How can an antibody grip a surface where charged and greasy side chains sit side by side? The helices of our target, a helix-turn-helix XRE-family like protein, posed that problem: burying their hydrocarbon can pay, but burying a charge without a partner is costly. All structures and binding effects here were computed, and none was measured.

The target sequence was: MNKRKSCVTYLYQDSLARRMKELGVSRSELATMTGLSPCTILTACNGRPVSVRTIAKILEHLQVDPSEEDDYWGIDPV

The starting antibody Fv was: VH: EVQLVQSGAEVKKPGASVKVSCKASGFDLTDYFMHWVRQRPGQGLEWIGWIDSDEGKTMFDPKFQGKARITVDASISTAYLELSRLRSDDTAVYYCSRLFSGYWGQGTLVTVSS VL: AVVMTQTPLSLPVTLGQPASISCKSSQSLQKSGGTSFLNWFQQRPGQSPKRLIYLASSRASGVPDRFSGSGSGTDFTLKISRVEAEDLGVYYCWQNYDRLITFGQGTKLEIK

Backbone model:
């Protein structure tokens, strides 16, 4: 029996896009910085579900202040 | 709160190995890279390498390639640095760190004396 | 590998006076949109390093406004407008342009 998701996590598109623009970081550069696949970066940048782990890697490498991380991502019920 | 607590000081002879532990609390270790950094007496910081704790992938400064090994035991939220073939100039304080977030362990003094 | 060069390595200061530390990288730390991935740590005597400045000019949480970072590309500067006793210690620049990290040699800020 497969484990069922109770929620999905995602990066807010407007917050992520704004941060990447502030830093001048392209999606390609973000993939290189984080070690995440281009597909994962595309999914994240389009506001689609990604793991908490993916969110943490992206926010850390974009040097988001730990006190501001909650402005970047959300949790929704499935 | 985020804490990184390291194992105690070690005294070793040249040629031996050492394994330093770093226990994480207040966060899921598998969500972040763990970095290891050393500081030799009277000298600056030297980056050793990182581990991506969820996949076990590592990267090292070329200076430490083949000398350092970084591992994680996620079941006990602990990262490890192992150094082999110790020399006297490996005497240093060794830190684990969530480098980009600014969280550091207290440091572990490893003394290598002949 | 990216080499980070700090000057001076030792900086004698008088309390209440300004201090300035230079950091140069062997290659540009600037991403396509113009931001440079250059950071500063402060290490007080007997303590672990602490986050001071990130992304060349952003102060970390809790860092007093007497600290400022500037520069881009390959040339960076950390300034302290008025040195206080608690500012004594060693300052390191470091780069995270990619996943290979390098530190400058450190600049020891000490009383004249």
């Amino acid at each position: 029996m497969n484990k069922r998701k109770s929620c999905v996590t995602y990066l807010y598109q407007d917050s992520l896009a704004r941060r990447m623009k502030e830093l001048g970081v392209s999606r390609s550069e973000l993939a290189t910085m984080t070690g995440l696949s281009p597909c994962t970066i595309l999914t994240a940048c389009n506001g689609r579900p990604v793991s908490v782990r993916t969110i943490a890697k992206i926010l850390e490498h974009l040097q988001v202040d730990p006190s501001e991380e909650d402005d970047y991502w959300g949790i929704d019920p499935v | 709160e985020v804490q990184l607590v390291q194992s105690g000081a070690e005294v070793k002879k040249p040629g031996a190995s050492v394994k330093v532990s770093c226990k994480a609390s207040g966060f899921d270790l598998t969500d972040y890279f763990m970095h290891w950094v050393r500081q030799r007496p009277g000298q600056g910081l030297e980056w050793i390498g990182w581990i991506d704790s969820d996949e076990g992938k590592t990267m090292f400064d070329p200076k430490f390639q083949g000398k350092a090994r970084i591992t994680v035991d996620a079941s006990i939220s602990t990262a490890y640095l192992e150094l082999s073939r110790l020399r006297s100039d490996d005497t240093a304080v060794y830190y684990c760190s969530r480098l980009f977030s600014g969280y550091w362990g207290q440091g572990t003094l490893v003394t290598v004396s002949s | 590998a990216v080499v980070m060069t700090q000057t001076p390595l030792s900086l004698p200061v008088t309390l209440g006076q300004p201090a300035s530390i230079s950091c140069k990288s062997s290659q540009s730390l600037q991403k396509s949109g113009g931001t440079s991935f250059l950071n500063w740590f402060q290490q007080r005597p007997g303590q672990s390093p602490k986050r001071l400045i990130y992304l060349a000019s952003s102060r970390a949480s809790g860092v007093p406004d007497r600290f400022s970072g500037s520069g881009s590309g390959t040339d960076f500067t950390l300034k302290i407008s008025r040195v206080e006793a608690e500012d004594l210690g060693v300052y390191y620049c470091w780069q995270n342009y990619d996943r290979l990290i390098t530190f400058g040699q450190g600049t020891k800020l000490e009383i004249k």

Binder residues are marked HC or LC, for heavy or light chain, and unmarked residues belong to the target. Numbering runs sequentially along each chain. Each mutant was made from the best design so far and compared with it.

We begin with LC Phe37Leu, which replaced a ring resting against the target's Val25 and Met33. Predicted affinity decreased. The mutant had no reliable modelled pose, but leucine may have covered this hydrophobic patch less well.

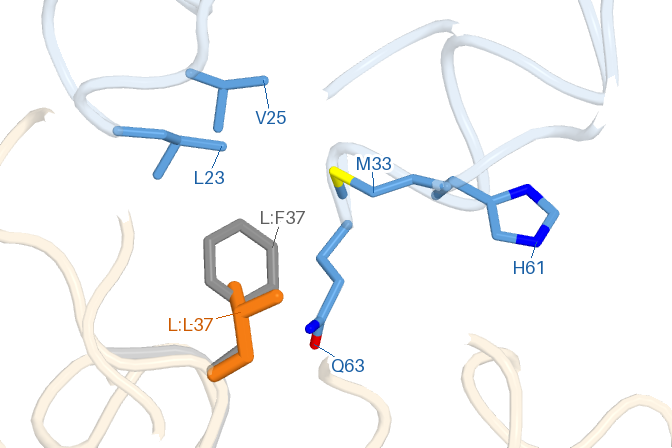
LC Phe37Leu laid onto the earlier pose near Val25 and Met33, with the old side chain gray, the new one orange and target residues blue. The close-ups each come from a single predicted structure, whose polar contacts are dashed; the description keeps to bonds found in a majority of the models.

LC Phe37Tyr added a hydroxyl to that ring, while LC Arg99Leu replaced an arginine that touched Met33 and hydrogen-bonded to the Thr32 backbone. Again predicted affinity decreased. The pose was uncertain, and either substitution could have been responsible.

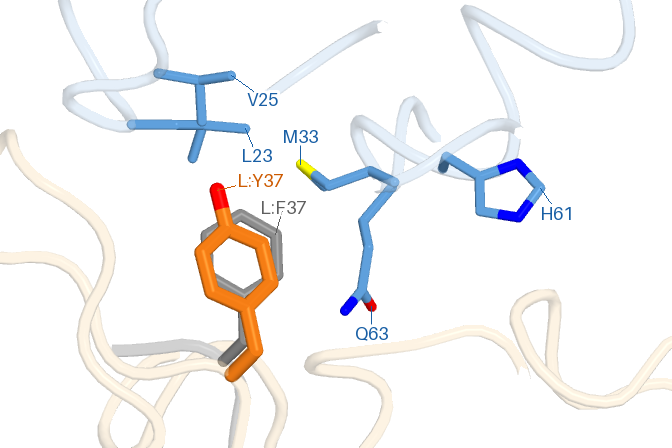
LC Phe37Tyr near Leu23, Val25 and Met33.

HC Phe100Leu changed a ring lying against Glu60 and His61. Predicted affinity increased, and the leucine was kept. It touched the same residues, while LC Thr35 lost its hydrogen bond to the Glu22 backbone, so the contacts did not explain the gain.

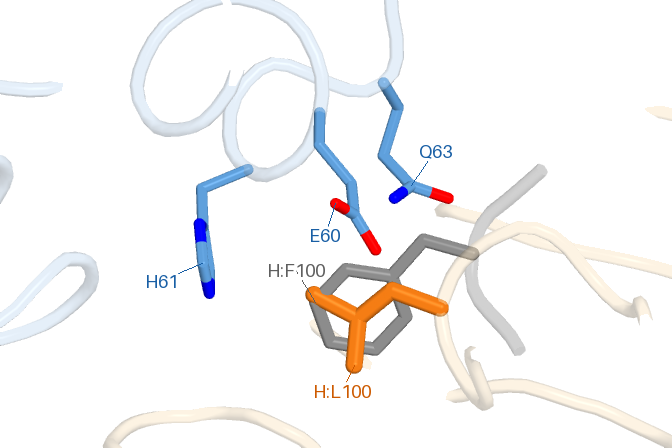
HC Phe100Leu beside Glu60 and His61.

The next mutant combined HC Asp54Asn, at a salt bridge to Arg53, with HC Leu100Ser, against Glu60 and His61. Predicted affinity decreased sharply, and no dependable pose emerged. Losing the charge, the hydrophobic bulk or both could account for it.

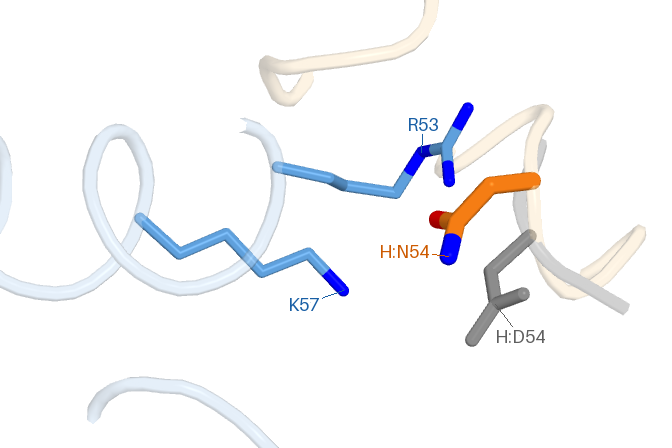
HC Asp54Asn near Arg53 and Lys57.

HC Leu100Tyr put a ring back where leucine met Glu60 and His61. With it, predicted affinity increased, making this the best design so far. The partners were unchanged. A ring with a polar tip may suit these polar neighbours, although no new hydrogen bond appeared.

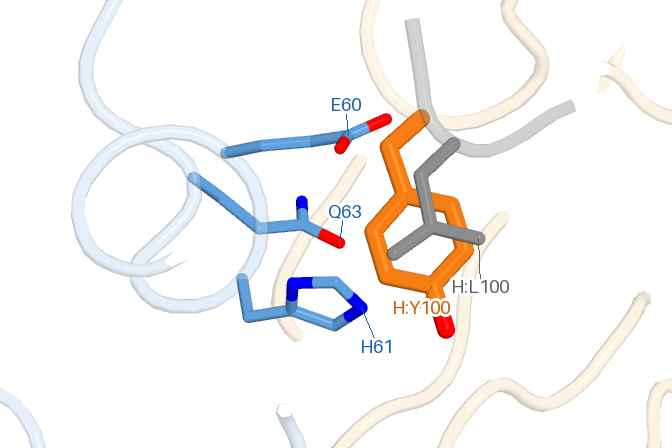
HC Leu100Tyr beside Glu60 and His61.

LC Ser32Tyr and LC Gly34Leu enlarged neighbouring loop residues. The serine had hydrogen-bonded to Glu29 and the Gly24 backbone, and the glycine had grazed Gly24. A large decrease in predicted affinity followed. The model could not place the mutant reliably; perhaps this close approach left no room for the added bulk.

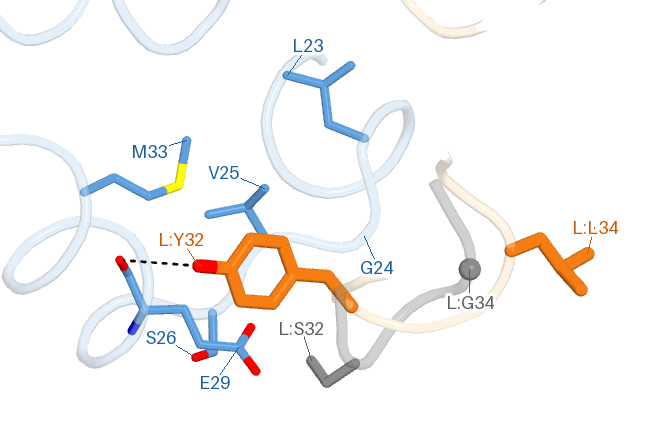
LC Ser32Tyr and LC Gly34Leu near Gly24, Val25 and Glu29.

LC Thr35Ser removed a methyl group from a residue that touched Leu23 and hydrogen-bonded to its backbone. Predicted affinity was essentially unchanged, so threonine stayed. Serine preserved those contacts and added a bond between the backbones, suggesting that the methyl mattered little.

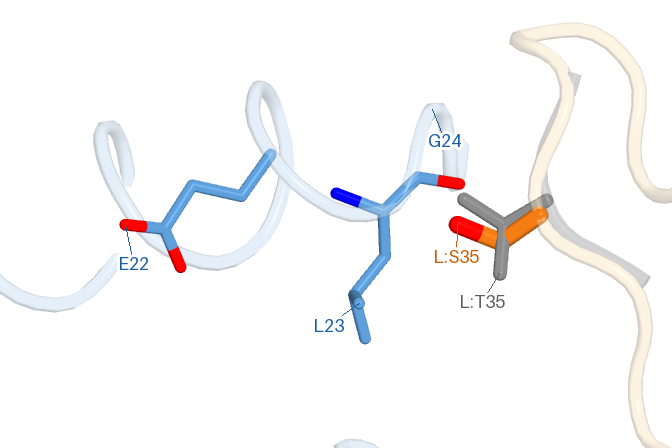
LC Thr35Ser beside Glu22, Leu23 and Gly24.

LC Asn39Pro and LC Tyr97Glu altered residues that by then only brushed Gln63 and Met33, respectively. Predicted affinity decreased steeply, with no trustworthy pose. Proline might have strained the binder's backbone, or glutamate might have been unwelcome near methionine.

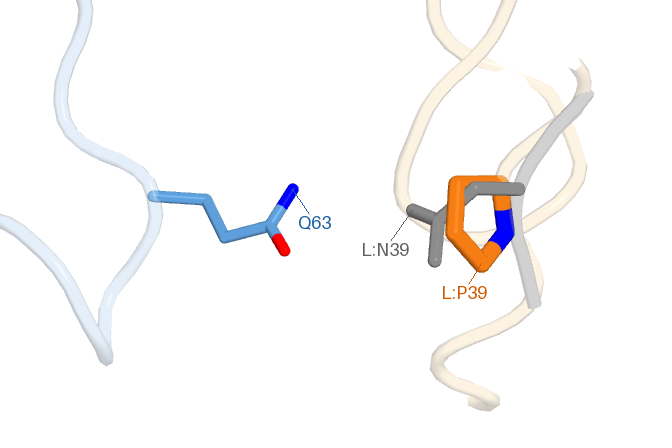
LC Asn39Pro laid onto the earlier pose near Gln63.

LC Ser32Met, on its own, replaced the serine bonded to Gly24 and Glu29. The decrease in predicted affinity was large. Only its backbone bond to Glu29 survived, while HC Phe33 lost contact with Lys57 and LC Lys31 with Val25. As the earlier tyrosine mutant had hinted, this position probably needed a small polar side chain.

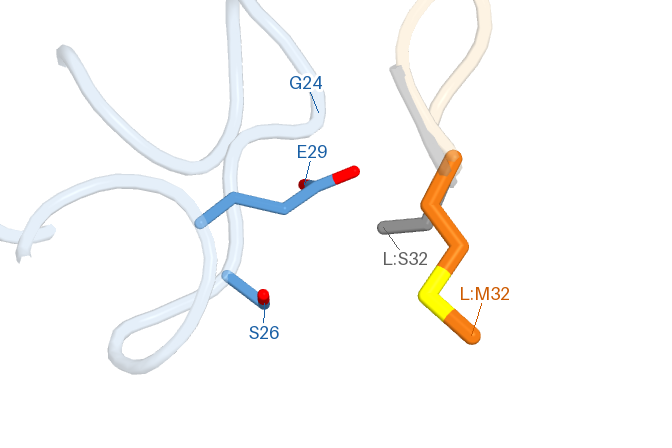
LC Ser32Met near Gly24, Ser26 and Glu29.

LC Phe37Val shortened the side chain covering Val25 and Met33. Predicted affinity decreased markedly, and the pose was unresolved. Valine presumably reached the patch even less well than leucine.

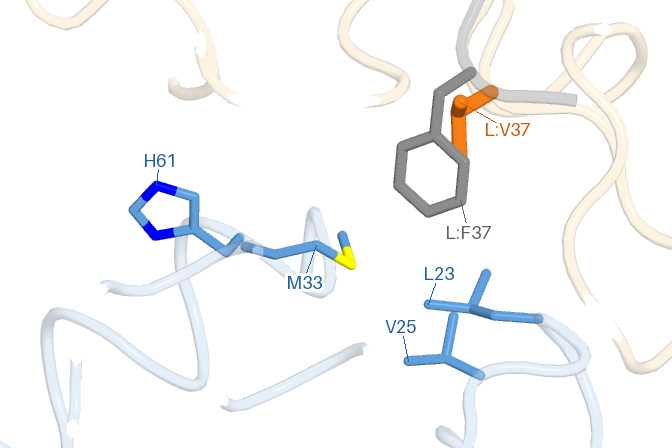
LC Phe37Val near Leu23, Val25 and Met33.

LC Gly34Pro stiffened the loop where it skimmed Gly24, and LC Leu55Ile moved the branch point of a side chain touching Leu23 and Gln63. Together they decreased predicted affinity greatly, leaving no credible pose. The loop may have needed glycine's flexibility, but the isoleucine could also have been to blame.

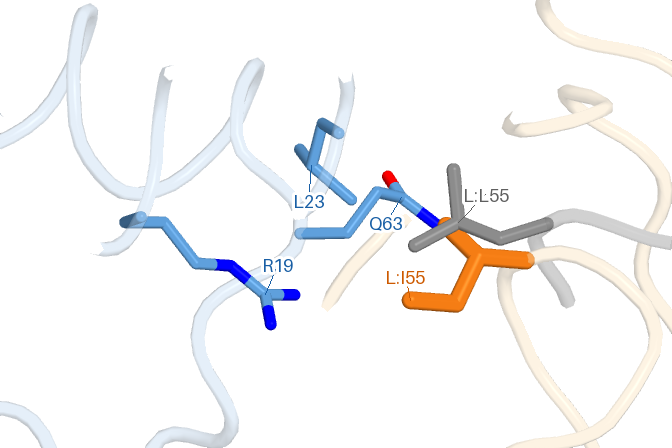
LC Leu55Ile near Arg19, Leu23 and Gln63.

HC Phe33Trp enlarged a ring that was then touching Lys57. Here predicted affinity increased, and tryptophan was carried forward. It lay against Thr34 and His61, while Glu60 gained a salt bridge from HC Arg98 and a hydrogen bond from HC Ser101. The broader ring seemed to seat the heavy chain more favorably.

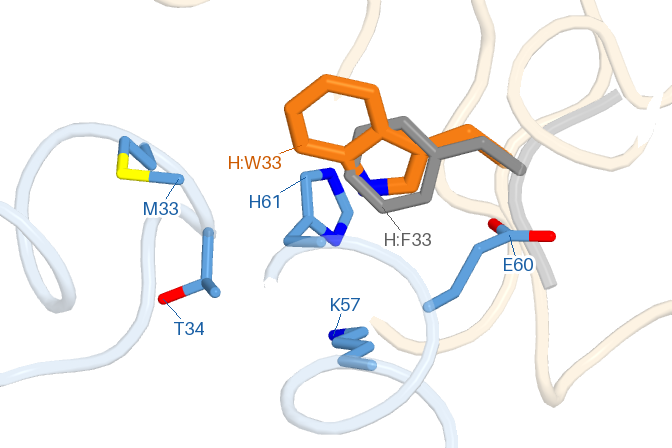
HC Phe33Trp near Thr34, Lys57, Glu60 and His61.

LC Phe37Trp made the same exchange over Val25 and Met33. Predicted affinity decreased substantially. Tryptophan kept those partners and also reached Leu23, His61 and Gln63, but LC Lys31 lost Val25. Touching more need not mean fitting better: given the smaller replacements as well, this patch appeared matched to phenylalanine's size and shape.

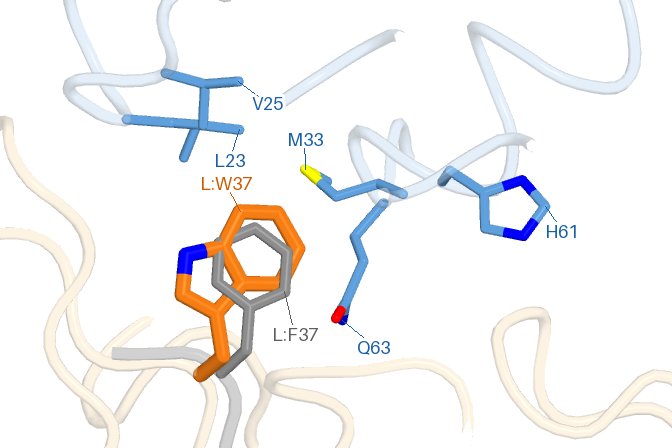
LC Phe37Trp among Leu23, Val25, Met33, His61 and Gln63.

HC Asp54Leu replaced a carboxylate now paired with both Arg53 and Lys57. The result was a decrease in predicted affinity. Leucine still leaned on Arg53 but could form no salt bridges. Charge was probably what mattered, consistent with the earlier asparagine mutant.

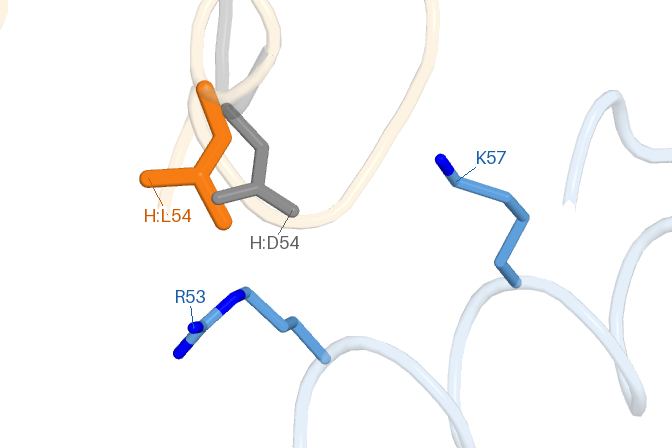
HC Asp54Leu beside Arg53 and Lys57.

HC Asp31Tyr changed a residue against Arg53 and Ala56, and LC Thr35Ala changed the one touching Leu23 and bonded to its backbone. Predicted affinity increased, and both were retained. Tyrosine extended the contact to Val52, while alanine stayed against Leu23 with a hydrogen bond between the backbones. Extra hydrophobic coverage may have helped, though neither substitution was tested alone.

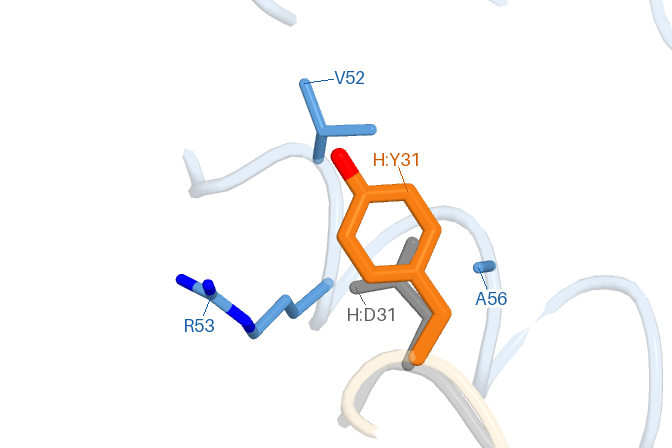
HC Asp31Tyr beside Val52, Arg53 and Ala56.

HC Thr30Ser altered a hydrogen-bond partner of Arg53, and HC Tyr100Arg replaced the ring against Glu60 and His61. Predicted affinity decreased by a wide margin. Serine scarcely reached Arg53, and arginine hydrogen-bonded to His61 but did not engage Glu60, despite their opposite charges. Those losses apparently outweighed new bonds from HC Asp54 to Lys57 and from LC Ser32 to the Gly24 backbone.

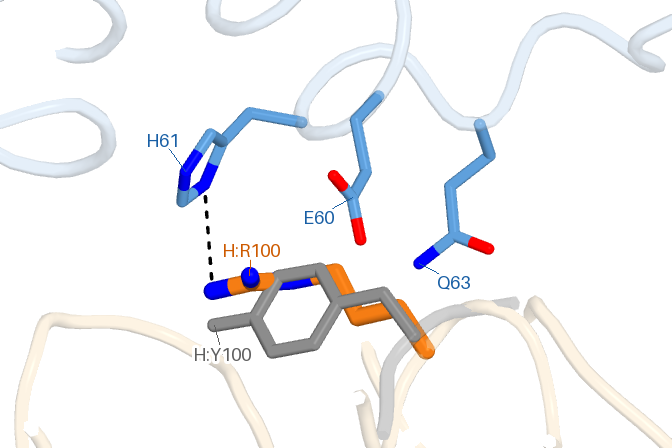
HC Tyr100Arg near Glu60, His61 and Gln63.

HC Asp28Thr changed a residue with no lasting target contact, while LC Arg99Tyr replaced the arginine touching Thr32 and Met33 and bonded to the Thr32 backbone. Predicted affinity increased, and both substitutions stayed. Tyrosine touched only Thr32. LC Lys31 left Met33, reached Gly24 and formed a salt bridge with Glu29, and LC Phe37 reached Leu23. Hydrogen bonds from HC Thr30 to Arg53 and from the LC Ser32 backbone to Glu29 disappeared. The light chain may have settled more favorably, but the credit could not be divided between the substitutions.

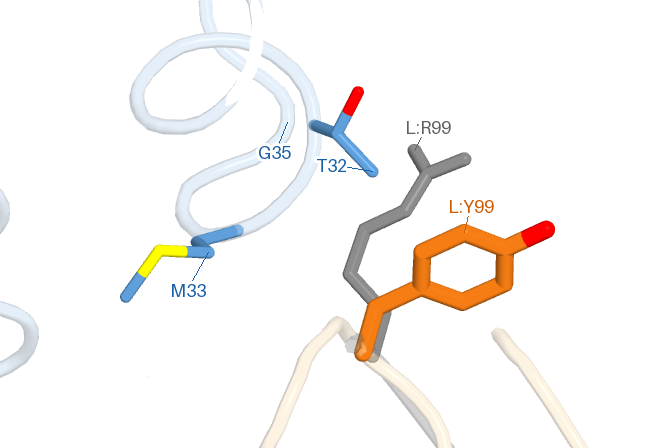
LC Arg99Tyr near Thr32, Met33 and Gly35.

That mutant was the best overall, with a confidently modelled interface and predicted affinity far above the start. It carried HC Asp28Thr, HC Asp31Tyr, HC Phe33Trp, HC Phe100Tyr, LC Thr35Ala and LC Arg99Tyr.

Its sequence was: VH: EVQLVQSGAEVKKPGASVKVSCKASGFTLTYYWMHWVRQRPGQGLEWIGWIDSDEGKTMFDPKFQGKARITVDASISTAYLELSRLRSDDTAVYYCSRLYSGYWGQGTLVTVSS VL: AVVMTQTPLSLPVTLGQPASISCKSSQSLQKSGGASFLNWFQQRPGQSPKRLIYLASSRASGVPDRFSGSGSGTDFTLKISRVEAEDLGVYYCWQNYDYLITFGQGTKLEIK

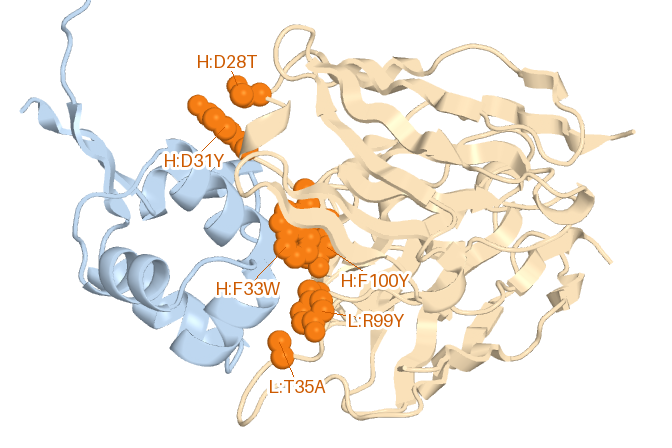
The whole final complex, with the target pale blue, the binder pale orange and side chains that differ from the start as orange spheres.

So what did this target want? The predictions favored rings sized to their sites: LC Phe37 over Leu23, Val25 and Met33, HC Trp33 against Thr34 and His61, and HC Tyr100 against Glu60 and His61. HC Tyr31 by Val52 and LC Tyr99 by Thr32 fitted that theme, although each arrived with another substitution.

Around those rings, the preferred models paired opposite charges: HC Asp52 with Lys57, HC Asp54 with Arg53, HC Arg98 with Glu60, and LC Lys31 with Glu29. Along the target's stretch from Leu23 to Glu29, they favored small residues at LC positions 32, 34 and 35, with no hydroxyl required at LC 35.

The predictions argued against resizing LC Phe37, removing the charge of HC Asp54 or enlarging LC Ser32. On the weaker evidence of paired substitutions, they also discouraged serine or arginine at HC 100 and proline in this light-chain loop.